Biochemist: The target is very short patch repair endonuclease from the Terrabacteria group.

Target sequence: MQAVKSRDTAPEKAIRSLLFKKGFRYRIDCRPIEELNRRADILFKSAKIAIFIDGCFWHGCPIHGSQAKSNAAFWMEKIKHNQERDLDTNMKLAQAGWTVIRIWEHEEPEKAVERIIEIFERRKPNP

Starting minibinder: NIIDEFIKQLREYLKIVEEEAEDIDDEDIVMDRYDEFLELKFDYKLIMKYLKGELSEKELEELENLYEEAKKEVKRLAEEVRRRRRQ

All structures and binding changes here are computed predictions, not laboratory measurements.

The first step swaps binder Leu40 for tyrosine. Would that be a gain or a loss for predicted binding?

Structural biologist: Leu40 rests against the target's His59 and Asn82, with a backbone hydrogen bond to Asn82. The prediction is a large loss. No reliable bound arrangement emerges, perhaps because the site cannot fit a long aromatic side chain.

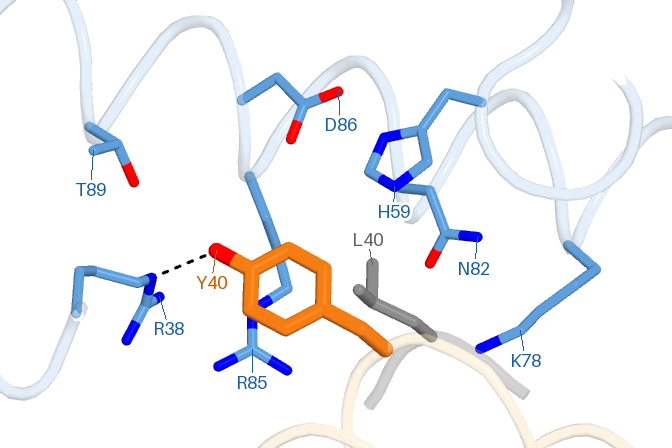
Leu40Tyr, old side chain gray and new orange, with target residues including His59 and Asn82 in blue. The close-ups each come from a single predicted structure, whose polar contacts are dashed; the text counts only contacts that most of the models share.

Biochemist: Is modelled binding lost with Ile2Thr?

Structural biologist: Ile2, in the binder's first helix, nestles against target Asn71, Phe74 and Trp75. Yes, predicted binding declines sharply. The variant's placement is uncertain, but smaller, polar threonine probably covers those aromatic rings poorly.

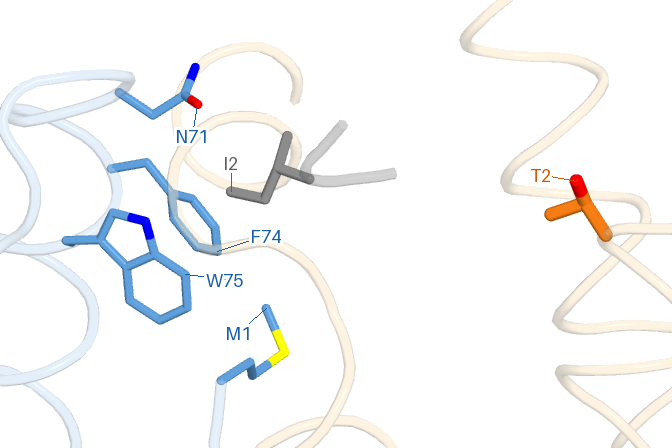
Ile2Thr overlaid on the earlier pose, with target Asn71, Phe74 and Trp75.

Biochemist: Is Tyr13Leu/Glu36Lys/Leu46Arg predicted to bind better or worse than the current lead?

Structural biologist: Tyr13 has no stable contact, Glu36 grazes target Arg85, and Leu46 lies against target Phe74, Glu77 and Lys78. Worse, by prediction, with no dependable docking. The new positive charges may be unwelcome near Arg85 and Lys78, though the three swaps cannot be separated.

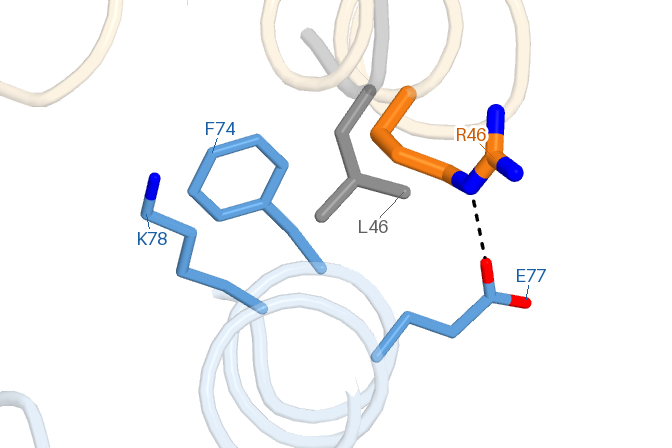
Leu46Arg beside target Phe74, Glu77 and Lys78.

Biochemist: Would Glu39Trp be a gain or a loss?

Structural biologist: Glu39, in the second helix, forms a salt bridge with target Arg85 and a backbone hydrogen bond to target Lys78. A large predicted loss. The new contacts are unclear, but tryptophan adds bulk and removes a charge that probably helps anchor the helix.

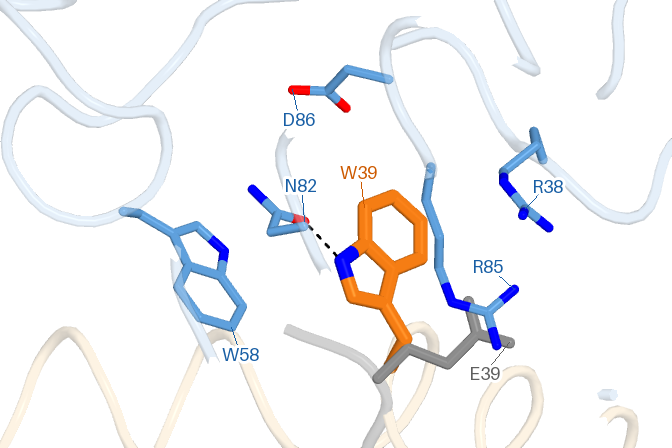
Glu39Trp with target Trp58, Asn82 and Arg85.

Biochemist: Is predicted binding lost with Phe6Leu/Gln9Glu?

Structural biologist: Phe6 meets the target's Phe74 and Trp75, and Gln9 touches its Met1. Yes, computed binding falls steeply, leaving no trustworthy complex. Lost aromatic packing is plausible, but this step isolates neither swap.

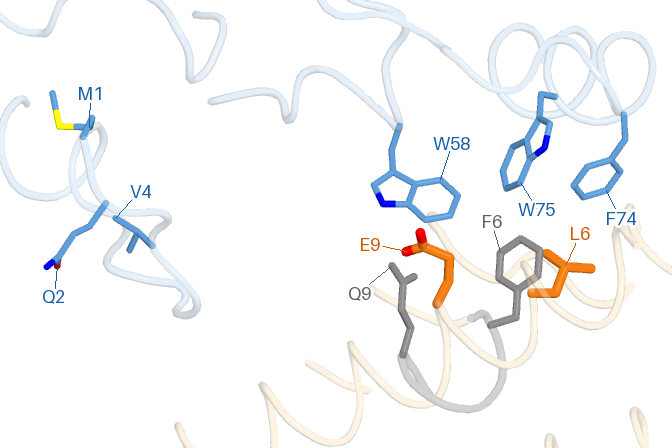
Phe6Leu/Gln9Glu with target Met1, Trp58, Phe74 and Trp75.

Biochemist: Would Arg33Lys/Leu46Phe be expected to bind better or worse?

Structural biologist: Arg33 pairs with target Asp29, while Leu46 sits on target Phe74, Glu77 and Lys78. Far worse in the prediction, and the binder finds no clear seat. Lysine keeps the charge, so I suspect phenylalanine's bulk, although lysine's shorter reach could matter too.

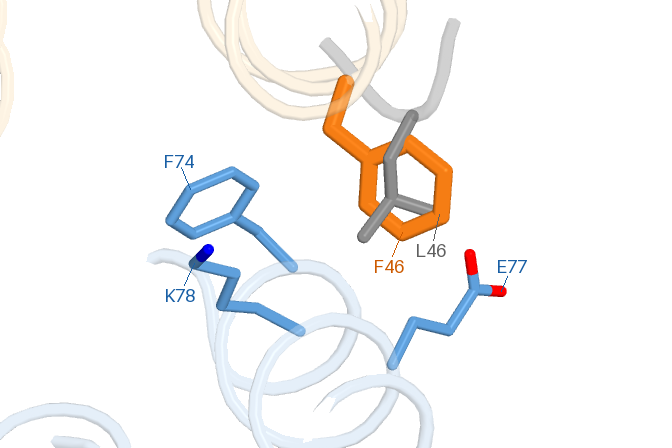
Leu46Phe beside target Phe74, Glu77 and Lys78.

Biochemist: Is Ile2Leu/Tyr13Met/Leu51Glu a gain or a loss?

Structural biologist: Ile2 and Leu51 both touch target Asn71 and Phe74, and Ile2 also reaches Trp75; Tyr13 has no regular partner. A large predicted loss, with the geometry unresolved. Reshaping one hydrophobic contact while charging another may spoil the fit around Phe74.

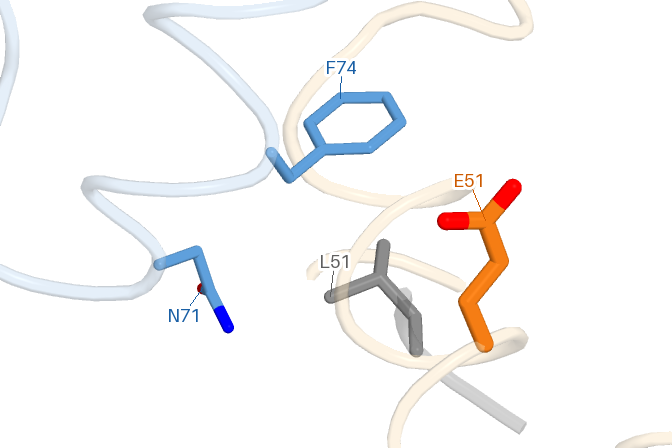
Leu51Glu overlaid on the earlier pose, with target Asn71 and Phe74.

Biochemist: Is computed binding lost with Phe37Trp/Leu46Glu?

Structural biologist: Phe37 makes no lasting contact, whereas Leu46 covers target Phe74, Glu77 and Lys78. Yes, modelled binding drops heavily. There is no reliable structure to inspect, but glutamate might both sacrifice hydrophobic packing and repel Glu77.

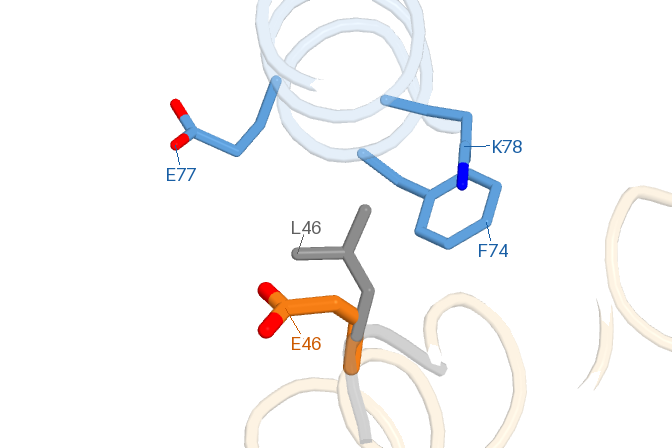
Leu46Glu overlaid on the earlier pose, with target Phe74, Glu77 and Lys78.

Biochemist: Is Asp28Tyr/Ile29Trp/Ile47Trp predicted to bind better or worse?

Structural biologist: Asp28 brushes target Arg31 and Arg39, Ile29 leans on Arg39, and Ile47 touches target Phe74. Much worse, as computed, with no convincing placement. Three large rings may be more than these sites can accommodate. The starting design remains the current lead.

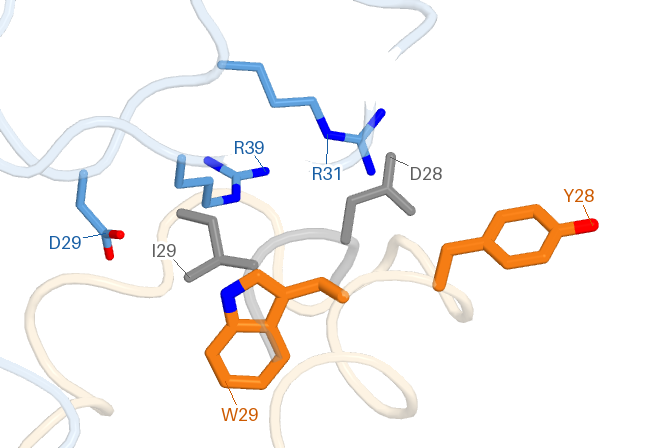
Asp28Tyr/Ile29Trp overlaid on the earlier pose, with target Asp29, Arg31 and Arg39.

Biochemist: Would Glu54Gln be a gain or a loss?

Structural biologist: Glu54, in the second helix, only just reaches target Asn71. A predicted gain. Gln54 hydrogen-bonds to Asn71, probably because a neutral amide, able to donate as well as accept, suits another amide. This becomes the current lead.

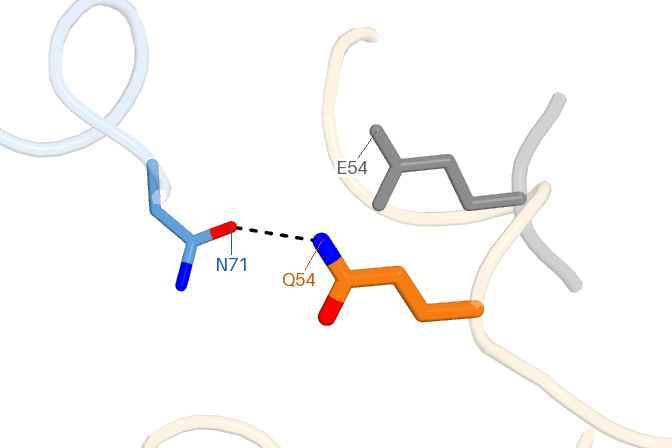
Glu54Gln beside target Asn71.

Biochemist: Is modelled binding lost with Glu18Lys/Asp32Ser/Asp43Thr?

Structural biologist: Glu18 has no consistent contact; Asp32 forms salt bridges with target Arg31 and Arg39, and Asp43 with target Lys78. No, predicted binding improves, and all three swaps carry forward.

Ser32 hydrogen-bonds to Arg39 and the backbone of target Asn37. Thr43 hydrogen-bonds to Lys78 and packs against target Trp58, which binder Glu5 and Phe6 now also reach. Glu5 touches target Phe57 too, while binder Met31 loses its hold on Asn37 and Lys18 stays unengaged. Small hydroxyl side chains may preserve polar bonding while allowing closer packing around Trp58, but the credit belongs to the set.

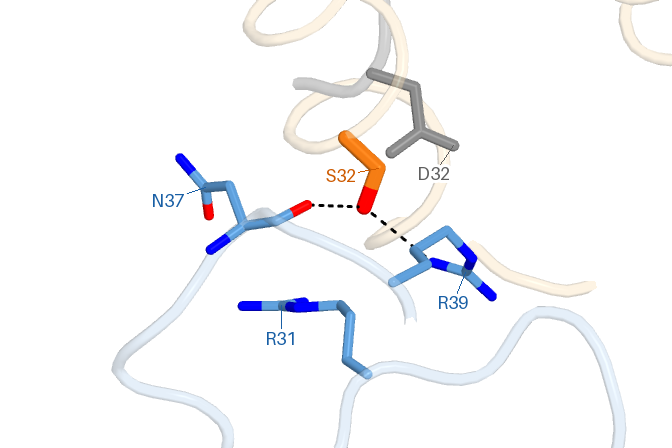
Asp32Ser with target Arg31, Asn37 and Arg39.

Biochemist: Would Met31Ile/Arg33Glu be expected to bind better or worse than the current lead?

Structural biologist: Met31 now skims target Asn37. Arg33 pairs with target Asp29 but lies near the target's positive Arg7 and Arg39. Better, by prediction, making this the current lead.

Ile31 packs against target Arg31 and Asn37, and Glu33 forms a salt bridge with Arg39. Binder Gln9 gains a hydrogen bond to target Trp58, while Ser32 loses its bond to Asn37. Reversing the charge plausibly turns repulsion into attraction, though isoleucine's packing may contribute.

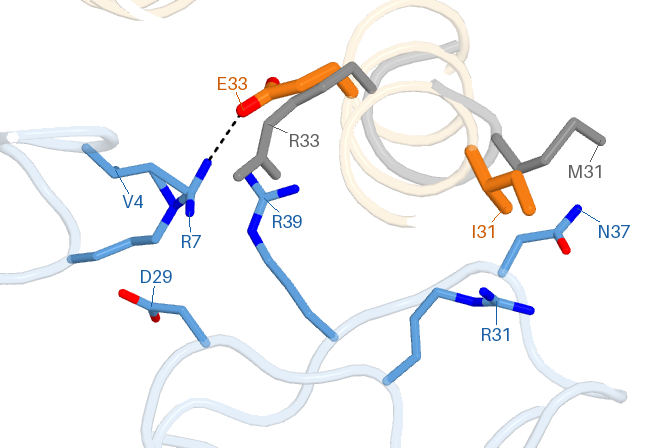
Met31Ile/Arg33Glu with target Arg7, Asp29, Arg31, Asn37 and Arg39.

Biochemist: Is Lys15Gln/Glu33Gly a gain or a loss?

Structural biologist: Lys15 has no steady partner, and Glu33 has that bridge to target Arg39. A predicted loss. Neither replacement engages the target. Binder Asp28 and Ile31 lose packing on target Arg31 and Asn37 respectively, and binder Asp35 loses its bridge to target Arg85. Glycine is the likelier cause, removing a charge and possibly loosening the helix.

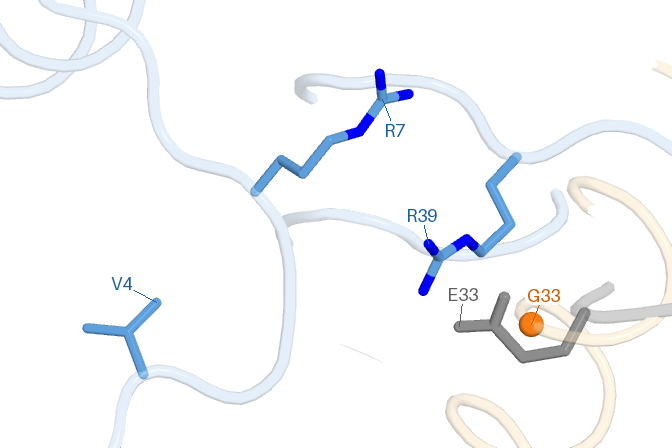
Glu33Gly with target Val4, Arg7 and Arg39.

Biochemist: Is predicted binding lost with Asp35Asn/Glu39Lys?

Structural biologist: Both acids pair with target Arg85; Asp35 also touches target Asn37, and Glu39 hydrogen-bonds to target His81. Yes, expected binding declines greatly. The binder shifts, Asn35 scarcely reaches Asn37, and Lys39 lies against Arg85 without a salt bridge. Binder Ile31's packing and Glu33's bridge go too. Arg85 seems to need an acidic partner.

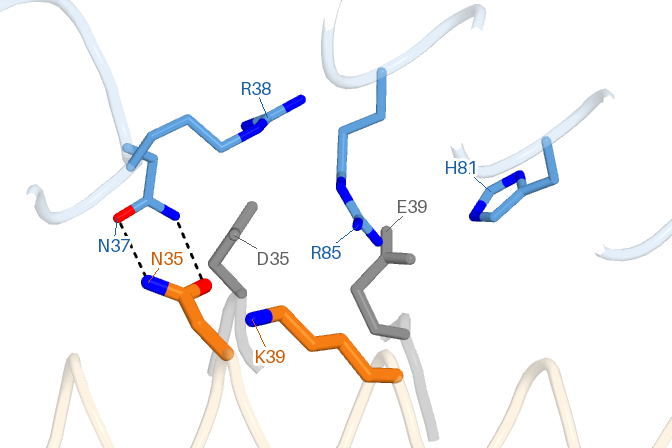
Asp35Asn/Glu39Lys with target Asn37, His81 and Arg85.

Biochemist: Is Gln9Glu/Ile24Ser predicted to bind better or worse?

Structural biologist: Gln9 packs against and hydrogen-bonds to target Trp58; Ile24, in a loop, has no persistent contact. Neither: predicted binding is about the same, so the current lead stays. Glu9 keeps the hydrogen bond without the packing, and Ser24 remains unengaged. An oxygen that accepts a hydrogen bond may suffice here. That casts suspicion on Phe6Leu in the earlier pairing, although the interface has since changed.

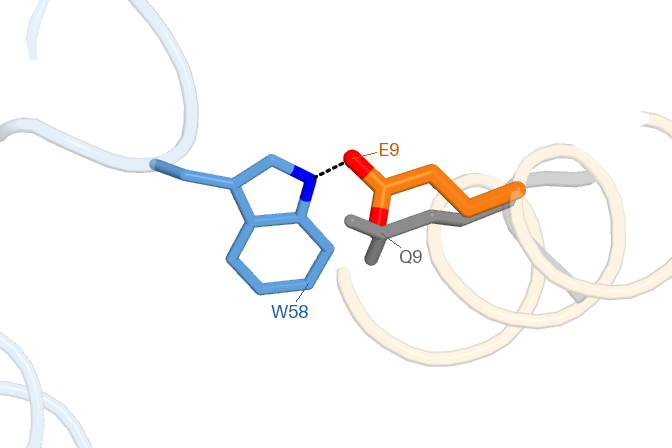
Gln9Glu beside target Trp58.

Biochemist: Would Ile31Pro/Phe42Glu/Leu51Phe be a gain or a loss?

Structural biologist: Ile31 contacts the target's Arg31 and Asn37, Phe42 its His81, and Leu51 its Asn71 and Phe74. A large computed loss. Glu42 and Phe51 keep those partners, but Pro31 merely grazes target Arg39, and the binder moves.

Binder Asp28 and Glu33 lose their salt bridges, while Asp35 and Glu36 form new ones with target Arg31 and Arg7. Proline may distort the second helix, though the other swaps could share the blame.

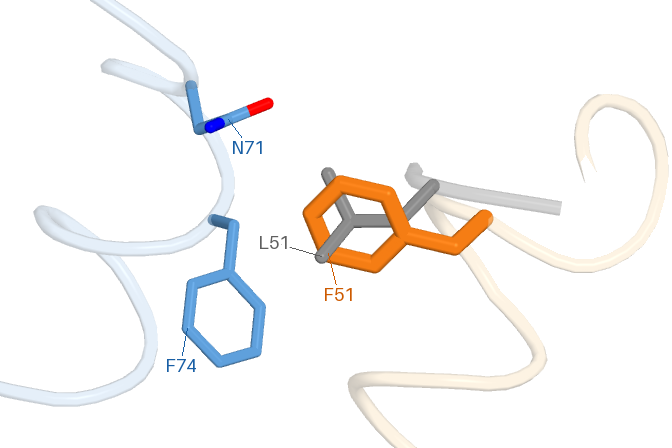
Leu51Phe beside target Asn71 and Phe74.

Biochemist: Is computed binding lost with Gly53Pro?

Structural biologist: Gly53 makes no sustained target contact. No, predicted binding is preserved, and the current lead is unchanged. Pro53 finds no partner either; its place late in the second helix may make it tolerable.

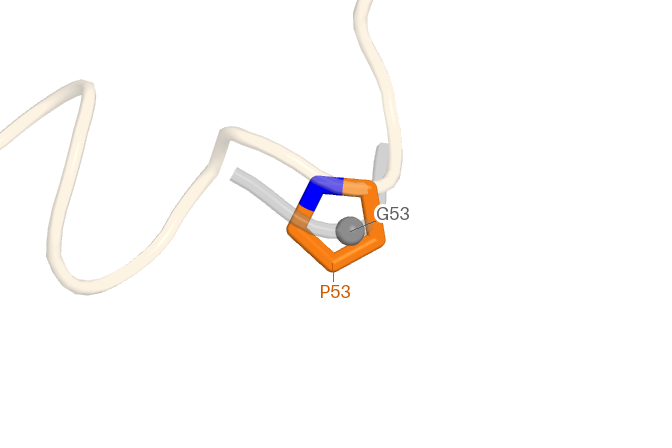
Gly53Pro, with no target residue near enough to draw.

Biochemist: Would Glu33Gly/Asp35Phe/Leu46Glu be expected to bind better or worse?

Structural biologist: Glu33 and Asp35 bridge to target Arg39 and Arg85, and Leu46 rests on target Phe74, Glu77 and Lys78. Far worse, by prediction, with no credible bound arrangement. Removing two salt bridges while charging a hydrophobic contact probably weakens several parts of the interface together.

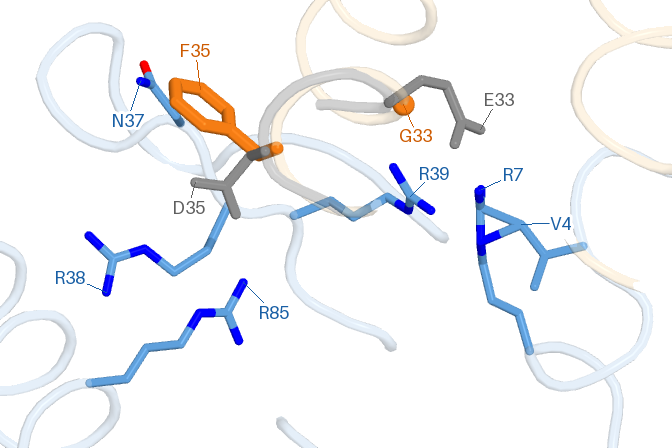
Glu33Gly/Asp35Phe overlaid on the earlier pose, with target Arg7, Asn37, Arg39 and Arg85.

Biochemist: Which design comes out best overall?

Structural biologist: The one carrying Glu18Lys/Met31Ile/Asp32Ser/Arg33Glu/Asp43Thr/Glu54Gln. It is predicted to bind far better than the start, with a confidently modelled interface.

Its sequence: NIIDEFIKQLREYLKIVKEEAEDIDDEDIVISEYDEFLELKFTYKLIMKYLKGQLSEKELEELENLYEEAKKEVKRLAEEVRRRRRQ

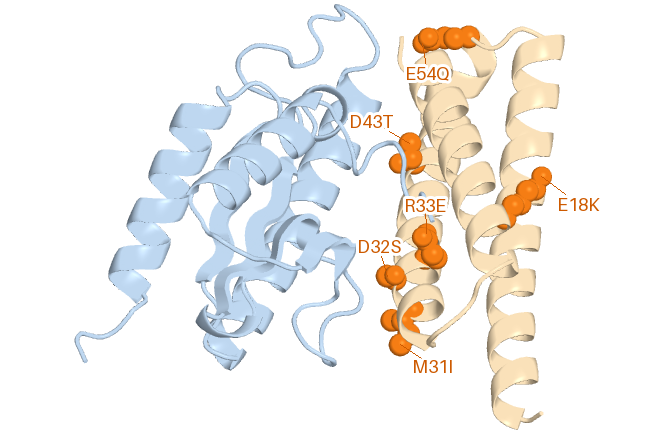
The final complex, target pale blue and binder pale orange, with side chains that differ from the start as orange spheres.

Biochemist: So what does this target want from a binder?

Structural biologist: The predictions favor hydrophobic cover around target Phe74, supplied by binder Ile2, Leu46, Ile47, Tyr50 and Leu51. Target Trp58 takes packing from Ile2, Glu5, Phe6 and Thr43, plus a hydrogen bond from glutamine or glutamate at position 9.

They also favor acids facing the target's arginines: Asp28 for Arg31, Glu33 for Arg39, and Asp35 and Glu39 for Arg85, with Ile31 packing alongside. Yet neutral hydrogen bonders have their place. Gln54 suits target Asn71, and Ser32 and Thr43 suit target Arg39 and Lys78, though only Gln54 shows its benefit alone.

The predictions disfavor large aromatics at binder positions 39 and 40, and threonine at 2. Less certainly, because the swaps come in groups, they argue against replacing Leu46, removing the acids facing Arg85, or putting proline or glycine at positions 31 and 33, where the second helix meets the target's arginines.